Researcher: The target is the anti-sigma F factor antagonist from Bacillota, and the binder is a nanobody.

Target sequence: MEIELKLVRKNLIVRLKGELDHHTASCFREEVEREFEKEIAQNLVLNLGELTFMDSSGLGVILGRYRRITEKGGKVVVTNMQPQVERLYSLSGLQKIIPHYRREEEALRNL

Starting nanobody: EVQLVESGGGVVQPGGSLRLSCVASRIISSIDLMAWYRQTPGNQRDWLATIFEGDFTAYADSVKGRFTVSRDNAKNTVYLQMNSLRPEDTALYYCRDLDTGYWGQGTLVTVSS

In silico complex, binder last:
């Protein structure tokens, strides 16, 4: 799994490539936690455009980041989901809690 | 073969409580990603709550603070504790194993005013 990080004002944009599963979830969690420990980022924009697979561990780690960030007054949004990833996201009900958008630009407008 | 069995539904007064159970058969290898839904006649099933691996939970706004999902791995069972029930909570309640996609048969909850 490849992770790209970009800070735009208080918004941490995280772009994932590959798979978010049991094997990769802790790496994602650690990278995001490290950036938020710097106390600059408030919001998370999670771009899943190049994520080809996600399982229950991936859903769990996303929810865990959501809870930590919202406890501190931040927001979390997801963008660019491929159909197979979006199906699992929707079946879990997570889309009704964490909004999703087609593009990062659209997501940033709603923060 | 029946994969998931809900129980615990019944008739309660507004403000009352019920606990629903969802027992998974042995062909369900784990209950790591389980969800509860409800359905009223003529409508789609509405998502209510999910319990994830590691006991993380998520709730729909309509039930947050009133409903609690939990899991007992020893009994291969997921629960939905429903408090402060309202007439609009009247529905057929389903559990679902999101890894396999199996649904239970449903258990009816009626909240009469």
């Amino acid at each position: 799994m490849e992770i790209e990080l970009k800070l735009v004002r208080k918004n941490l944009i995280v772009r994932l490539k590959g798979e978010l599963d049991h094997h990769t979830a802790s790496c994602f969690r650690e990278e995001v936690e490290r950036e938020f420990e710097k106390e600059i980022a408030q919001n998370l924009v999670l771009n899943l455009g190049e994520l080809t697979f996600m399982d229950s561990s991936g859903l769990g780690v996303i929810l865990g980041r959501y809870r930590r960030i919202t406890e501190k007054g931040g927001k979390v949004v997801v963008t660019n989901m491929q159909p197979q990833v979006e199906r699992l996201y929707s079946l879990s009900g997570l889309q009704k809690i964490i909004p999703h958008y087609r593009r990062e630009e659209e997501a940033l407008r709603n923060l | 073969e029946v994969q998931l069995v809900e129980s615990g539904g019944g008739v309660v007064q507004p403000g009352g409580s019920l606990r629903l159970s969802c027992v998974a058969s042995r062909i369900i290898s784990s209950i790591d990603l389980m969800a509860w839904y409800r359905q009223t006649p003529g409508n789609q099933r509405d998502w209510l709550a999910t319990i994830f691996e590691g006991d993380f939970t998520a709730y729909a706004d309509s039930v947050k603070g009133r409903f609690t999902v939990s899991r007992d791995n020893a009994k291969n069972t997921v629960y939905l504790q429903m408090n402060s029930l309202r007439p609009e909570d009247t529905a057929l309640y389903y559990c679902r194993d999101l890894d396999t996609g199996y649904w239970g048969q449903g258990t009816l909850v009626t909240v009469s005013s």

Which site is in question?

Modeller: A largely helical patch spanning target residues 55 to 67 and 88 to 97. All structures and effects here are predictions, with no binding measurements behind them. Numbering is sequential along each chain, not an antibody scheme. Each round modifies the best design so far and is compared with it, and only swaps from higher-ranking designs carry forward.

Researcher: What does p.Leu33Pro do in the binder's CDR1?

Modeller: The starting design has no reliable placement, so Leu33 has no known partners. The variant ranks lower and is also unplaced, leaving no contacts to explain why.

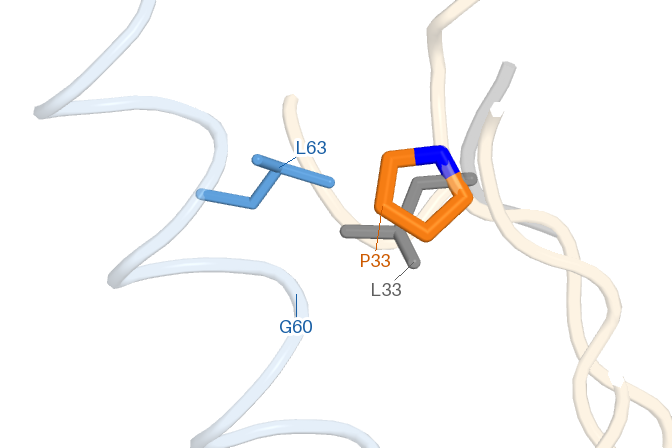
The swap p.Leu33Pro near target Gly60 and Leu63, with the old side chain gray, the new one orange and target residues blue. Only one of the repeated predictions is pictured each time, with dashes for its possible hydrogen bonds; the description keeps to bonds found in a majority of the models.

Researcher: And p.Thr57Met, in CDR2?

Modeller: Thr57 likewise has no assignable contacts. The predicted effect is neutral, and the pose remains uncertain.

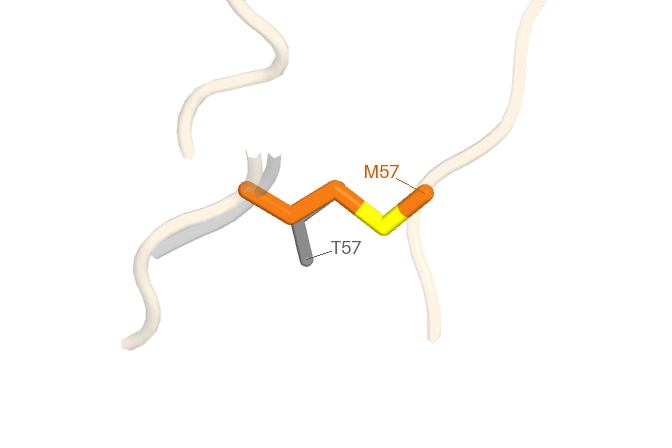
The swap p.Thr57Met, with no target residue close enough to draw.

Researcher: What about p.Leu98Ala with p.Asp99Leu, in CDR3?

Modeller: Neither old residue has a dependable partner. The pair ranks higher and is kept. A pose emerges with Ala98 against target Leu91 and Leu99 grazing target Leu88. A less polar loop may suit these leucines, though neither swap is isolated.

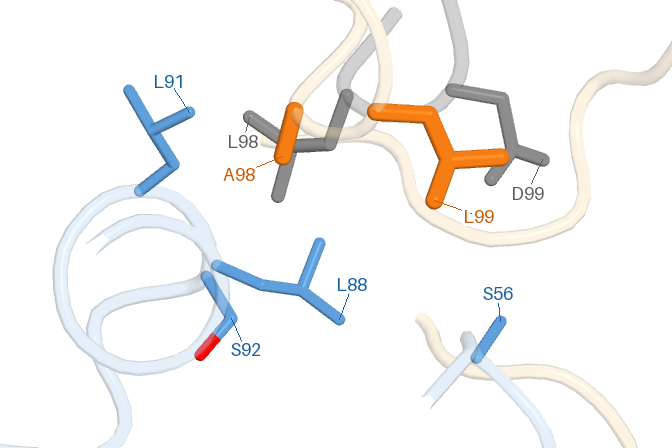
The swaps p.Leu98Ala and p.Asp99Leu with target Ser56, Leu88, Leu91 and Ser92.

Researcher: How do p.Thr50Asn and p.Thr100Trp fare?

Modeller: CDR2's Thr50 rests on target Ser92 and hydrogen-bonds to its backbone, while CDR3's Thr100 brushes target Arg87. The predicted effect is strongly negative, and the pose becomes unreliable. Asparagine may misplace that bond, or tryptophan may be too bulky.

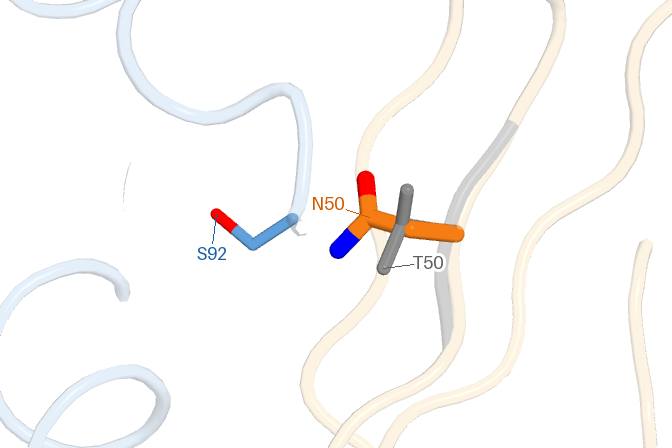
The swap p.Thr50Asn beside target Ser92.

Researcher: What happens with p.Ala58Ile?

Modeller: Ala58, in CDR2, only just reaches target Leu63 and Ile97. This design ranks higher and becomes the best design so far. Ile58 nestles against both and against target Leu94, probably filling a hydrophobic space that alanine leaves open. Binder Glu53 also gains a side-chain hydrogen bond to target Ser56, replacing backbone bonds from itself and binder Asp32.

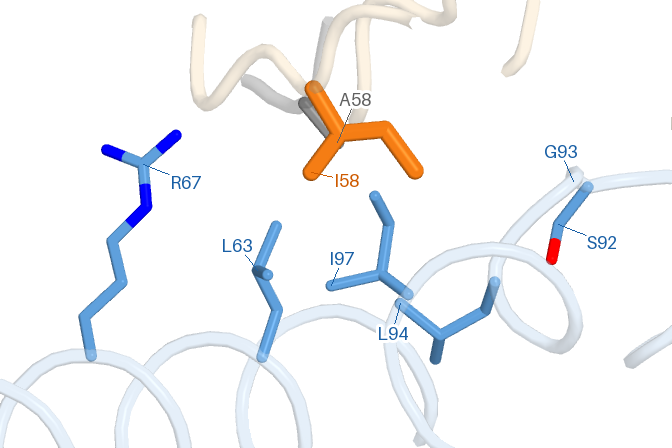
The swap p.Ala58Ile among target Leu63, Leu94 and Ile97.

Researcher: Now take p.Phe56Asn, p.Thr57Gly, p.Ile58Val and p.Tyr59Leu together.

Modeller: In this CDR2 stretch, Phe56 lies on target Leu63, Thr57's backbone bonds to target Arg67, Ile58 fills its hydrophobic cluster, and Tyr59 skims target Ile97. The combination ranks far lower. Gly57 keeps the backbone bond, but binder Asn56 and Leu59 have no lasting contacts, and Val58 misses target Leu94. Lost nonpolar coverage is a plausible cause, though no single swap can be blamed.

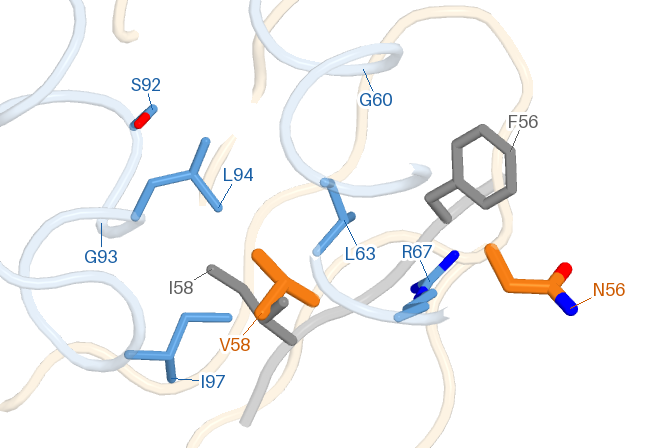
The swaps p.Ile58Val and p.Phe56Asn near target Leu63, Arg67, Leu94 and Ile97.

Researcher: And p.Phe52Thr alone?

Modeller: This CDR2 ring covers target Leu59, Leu63 and Ser92. Replacing it has a large negative predicted effect, and no trustworthy pose remains. A small polar side chain presumably cannot bridge those leucines.

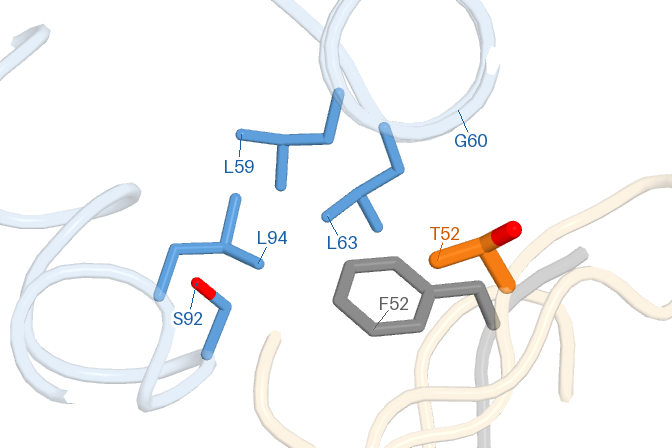
The swap p.Phe52Thr with target Leu59, Leu63 and Ser92.

Researcher: What comes of p.Leu33Tyr with p.Glu53His?

Modeller: Leu33 sits against target Leu59 and Ser92, and CDR2's Glu53 hydrogen-bonds to target Ser56 and Ser57. The variant ranks lower. In a shifted pose, Tyr33 bonds to the backbone of target Ser56 and Gly60, but His53 merely grazes target Leu63. Binder Thr50 also loses target Ser92, so the new bonds may not repay the lost ones.

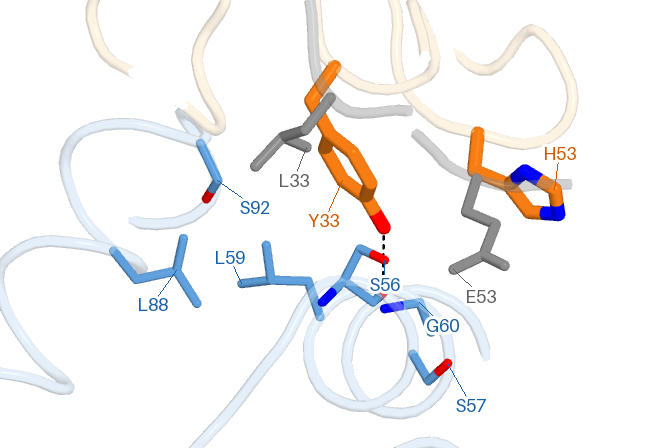
The swaps p.Leu33Tyr and p.Glu53His near target Ser56, Ser57, Leu59 and Gly60.

Researcher: How about p.Phe56Leu with p.Ile58Ala?

Modeller: Both old residues touch target Leu63, and Ile58 also reaches target Leu94 and Ile97. The ranking is essentially unchanged. Leu56 moves to target Gly60, Ala58 retains Leu63, and binder Phe52 picks up Leu94. This repacking may offset the smaller side chains.

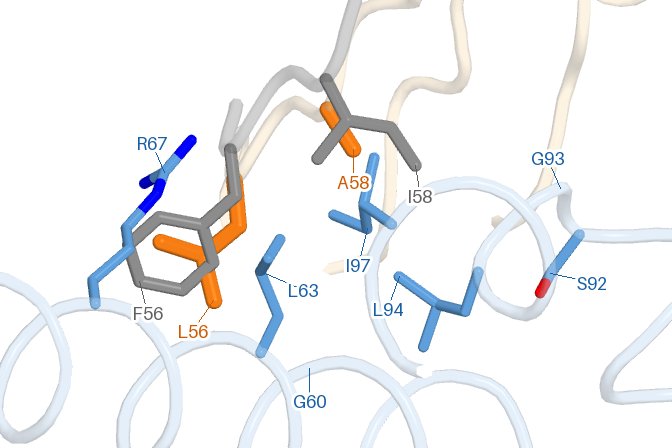
The swaps p.Ile58Ala and p.Phe56Leu near target Gly60, Leu63, Leu94 and Ile97.

Researcher: And p.Phe52His with p.Ile58Val?

Modeller: Between them, Phe52 and Ile58 cover target Leu59, Leu63, Ser92, Leu94 and Ile97. The design ranks much lower and cannot be placed with confidence. Given the threonine result, I suspect polarity at binder position 52, though valine may contribute.

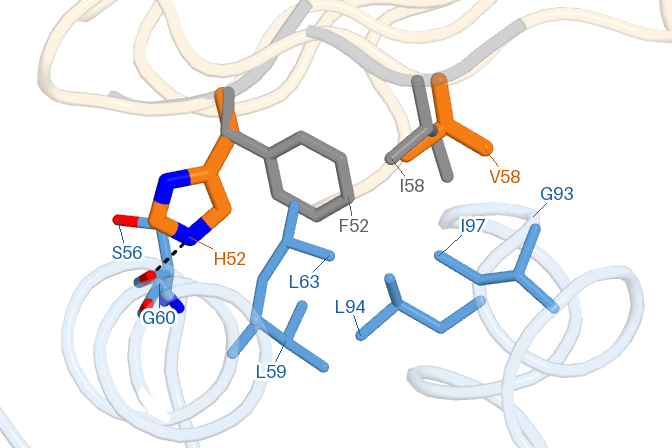
The swaps p.Phe52His and p.Ile58Val near target Leu59, Leu63, Leu94 and Ile97.

Researcher: What does p.Leu99Asp do by itself?

Modeller: Leu99 makes only glancing contact with target Arg87 and Leu88. The predicted effect is strongly negative. Asp99 brushes the same two residues, so the contacts do not explain it. Perhaps, in this pose, its charge lies near a nonpolar surface without a good hydrogen-bond partner.

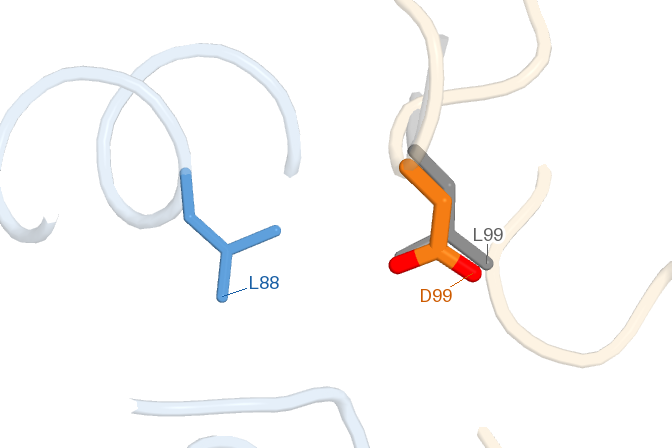
The swap p.Leu99Asp beside target Leu88.

Researcher: Consider p.Leu33Ile, p.Phe56Leu, p.Thr100Ala and p.Gly101Asn.

Modeller: Leu33 meets target Leu59 and Ser92, and Phe56 meets target Leu63. In CDR3, Thr100 and Gly101 lightly touch target Arg87 and Leu91, respectively. This set ranks far lower. Ile33 trades target Ser92 for Ser56, Leu56 adds target Arg67, Ala100 loses contact, and Asn101 skims Arg87. Binder Arg96 also comes close to target Arg87, so charge repulsion may be part of the cost.

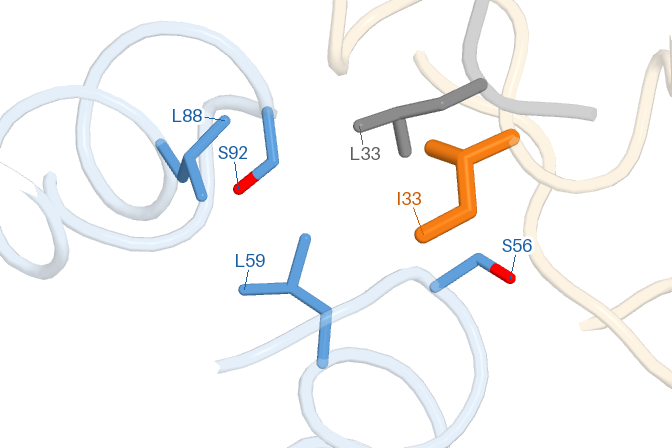
The swap p.Leu33Ile with target Ser56, Leu59 and Ser92.

Researcher: What about p.Ile58Val with p.Leu99Phe?

Modeller: Ile58 holds its three hydrophobic partners, and Leu99 grazes target Arg87 and Leu88. The ranking drops steeply. Phe99 settles on Leu88, but Val58 misses target Leu94, and binder Glu53 bonds to target Ser56 through its backbone instead of its side chain. These modest changes do not readily explain so large a fall.

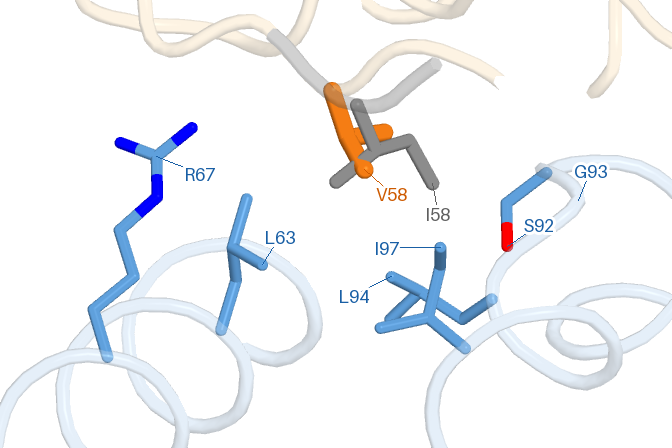
The swap p.Ile58Val among target Leu63, Leu94 and Ile97.

Researcher: How do p.Leu33Phe, p.Ala98Leu, p.Leu99Asp and p.Gly101Pro fare together?

Modeller: Beforehand, Leu33 touches target Leu59 and Ser92, Ala98 rests on target Leu91, Leu99 skims target Arg87 and Leu88, and Gly101 skims Leu91. The predicted effect is strongly positive, and all four are kept. The pose shifts, putting Phe33 against target Ser56 and Gly60, and Leu98 against Leu91 and Ser92. Asp99 now hydrogen-bonds to both the side chain and backbone of target Ser56. Binder framework residue Tyr37 bonds to Leu91's backbone, while Pro101 has no steady contact.

Researcher: Why would aspartate behave differently here?

Modeller: Probably because this pose gives it polar partners. Positions 98 and 99 are back to their starting residues, so Phe33 or Pro101 may enable the arrangement, together with the earlier Ile58. Their shares cannot be separated.

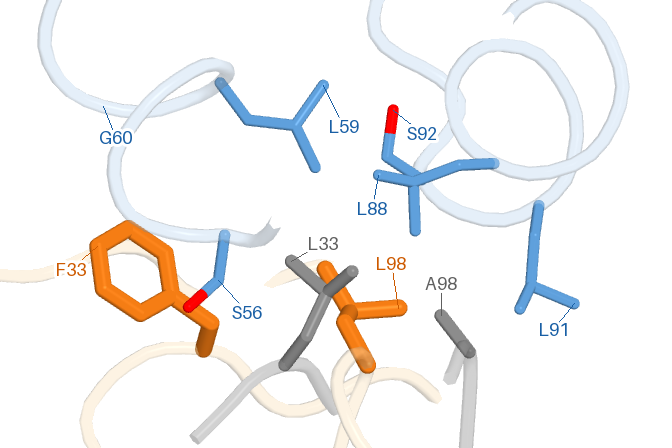
The swaps p.Ala98Leu and p.Leu33Phe near target Ser56, Gly60, Leu91 and Ser92.

Researcher: And p.Asp55Tyr with p.Thr57Asn?

Modeller: Neither CDR2 residue has a lasting target contact at this point. The result ranks higher, and both carry forward. Tyr55 lies across target Gly60, Val61 and Gly64, while Asn57 stays unengaged. Binder Trp47 also gains a bond to target Ser92's backbone. Glycines leave a helix face open to a flat ring, so tyrosine is the likelier contributor, though it is not tested alone.

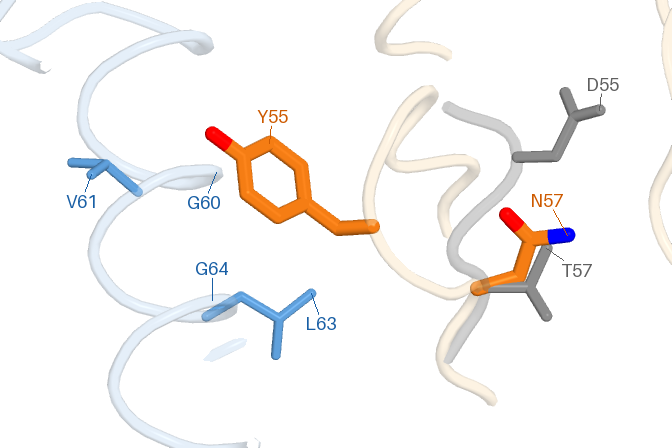
The swaps p.Asp55Tyr and p.Thr57Asn with target Gly60, Val61, Leu63 and Gly64.

Researcher: What follows from p.Tyr55Asp with p.Asp99Lys?

Modeller: Tyr55 covers that glycine-rich face, and Asp99 bonds to target Ser56. The pair ranks far lower. Binder Asp55 only brushes target Arg67, and Lys99 finds no stable partner. Losing both the ring and a hydrogen-bond acceptor probably explains it.

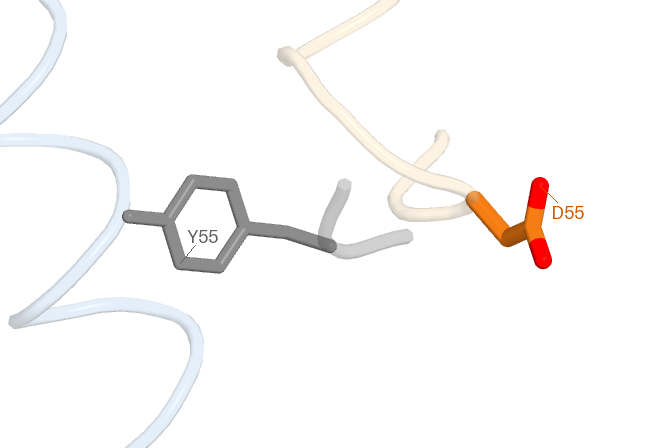
The swap p.Tyr55Asp, with no target residue near enough to draw.

Researcher: And p.Phe33Leu, p.Tyr55Asp, p.Phe56Leu and p.Ile58Ala?

Modeller: Phe33 touches target Ser56, and Tyr55 covers the glycine-rich face. Phe56 lies against target Leu63, Tyr66 and Arg67, with Ile58 still in its cluster. The predicted effect is large and negative. As the pose shifts, Leu33 touches target Ser56 and Leu59, binder Asp55 has no partner, Leu56 meets target Gly60 and Leu63, and Ala58 scarcely reaches target Ile97. Shrinking four side chains likely leaves too much surface uncovered.

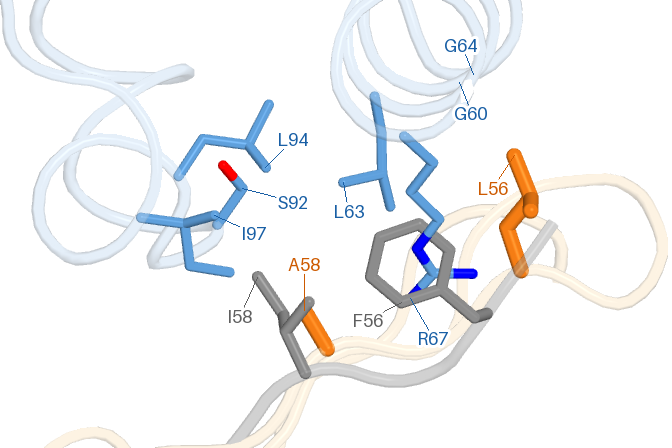
The swaps p.Phe56Leu and p.Ile58Ala near target Gly60, Leu63, Arg67 and Ile97.

Researcher: Which design is best overall?

Modeller: The one from the round that introduces Tyr55. It ranks far higher than the start and has a confidently predicted interface. Its net swaps are p.Leu33Phe, p.Asp55Tyr, p.Thr57Asn, p.Ala58Ile and p.Gly101Pro.

Final sequence: EVQLVESGGGVVQPGGSLRLSCVASRIISSIDFMAWYRQTPGNQRDWLATIFEGYFNIYADSVKGRFTVSRDNAKNTVYLQMNSLRPEDTALYYCRDLDTPYWGQGTLVTVSS

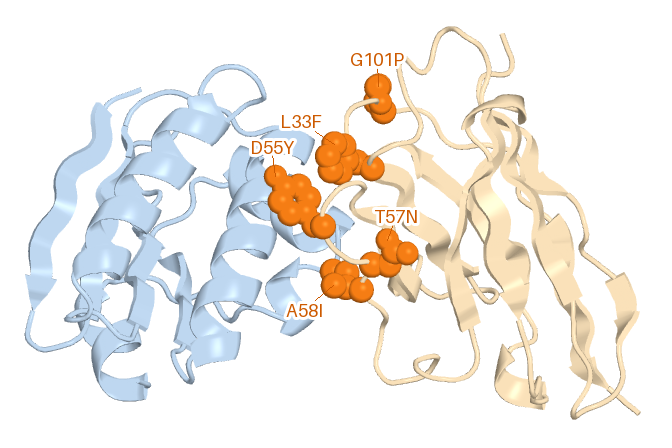
The final complex, with the target pale blue, the binder pale orange and side chains that differ from the start as orange spheres.

Researcher: So what does this target want from a binder?

Modeller: The predictions favor broad hydrophobic coverage from CDR2. That means Phe52 over target Leu59, Gly60 and Leu63, a ring at binder position 55 over the glycines, and Ile58 against target Leu63, Leu94 and Ile97. Binder Phe56 extends this coverage, although leucine is tolerated in one combination.

They also favor well-placed hydrogen bonds, from binder Tyr37, Trp47 and Thr50 to the backbone of target Leu91 and Ser92, and from binder Asp99 to target Ser56. Binder Phe33 and Leu98 close around that serine, while binder Arg96, Leu98 and Trp103 surround target Leu91.

Avoid polar replacements for binder Phe52 and stripping several large side chains at once. Be wary of valine at binder position 58 and of positive charge near target Arg87, though both appear only in combined swaps. Aspartate at binder position 99 is favored only when the pose gives it hydrogen-bond partners.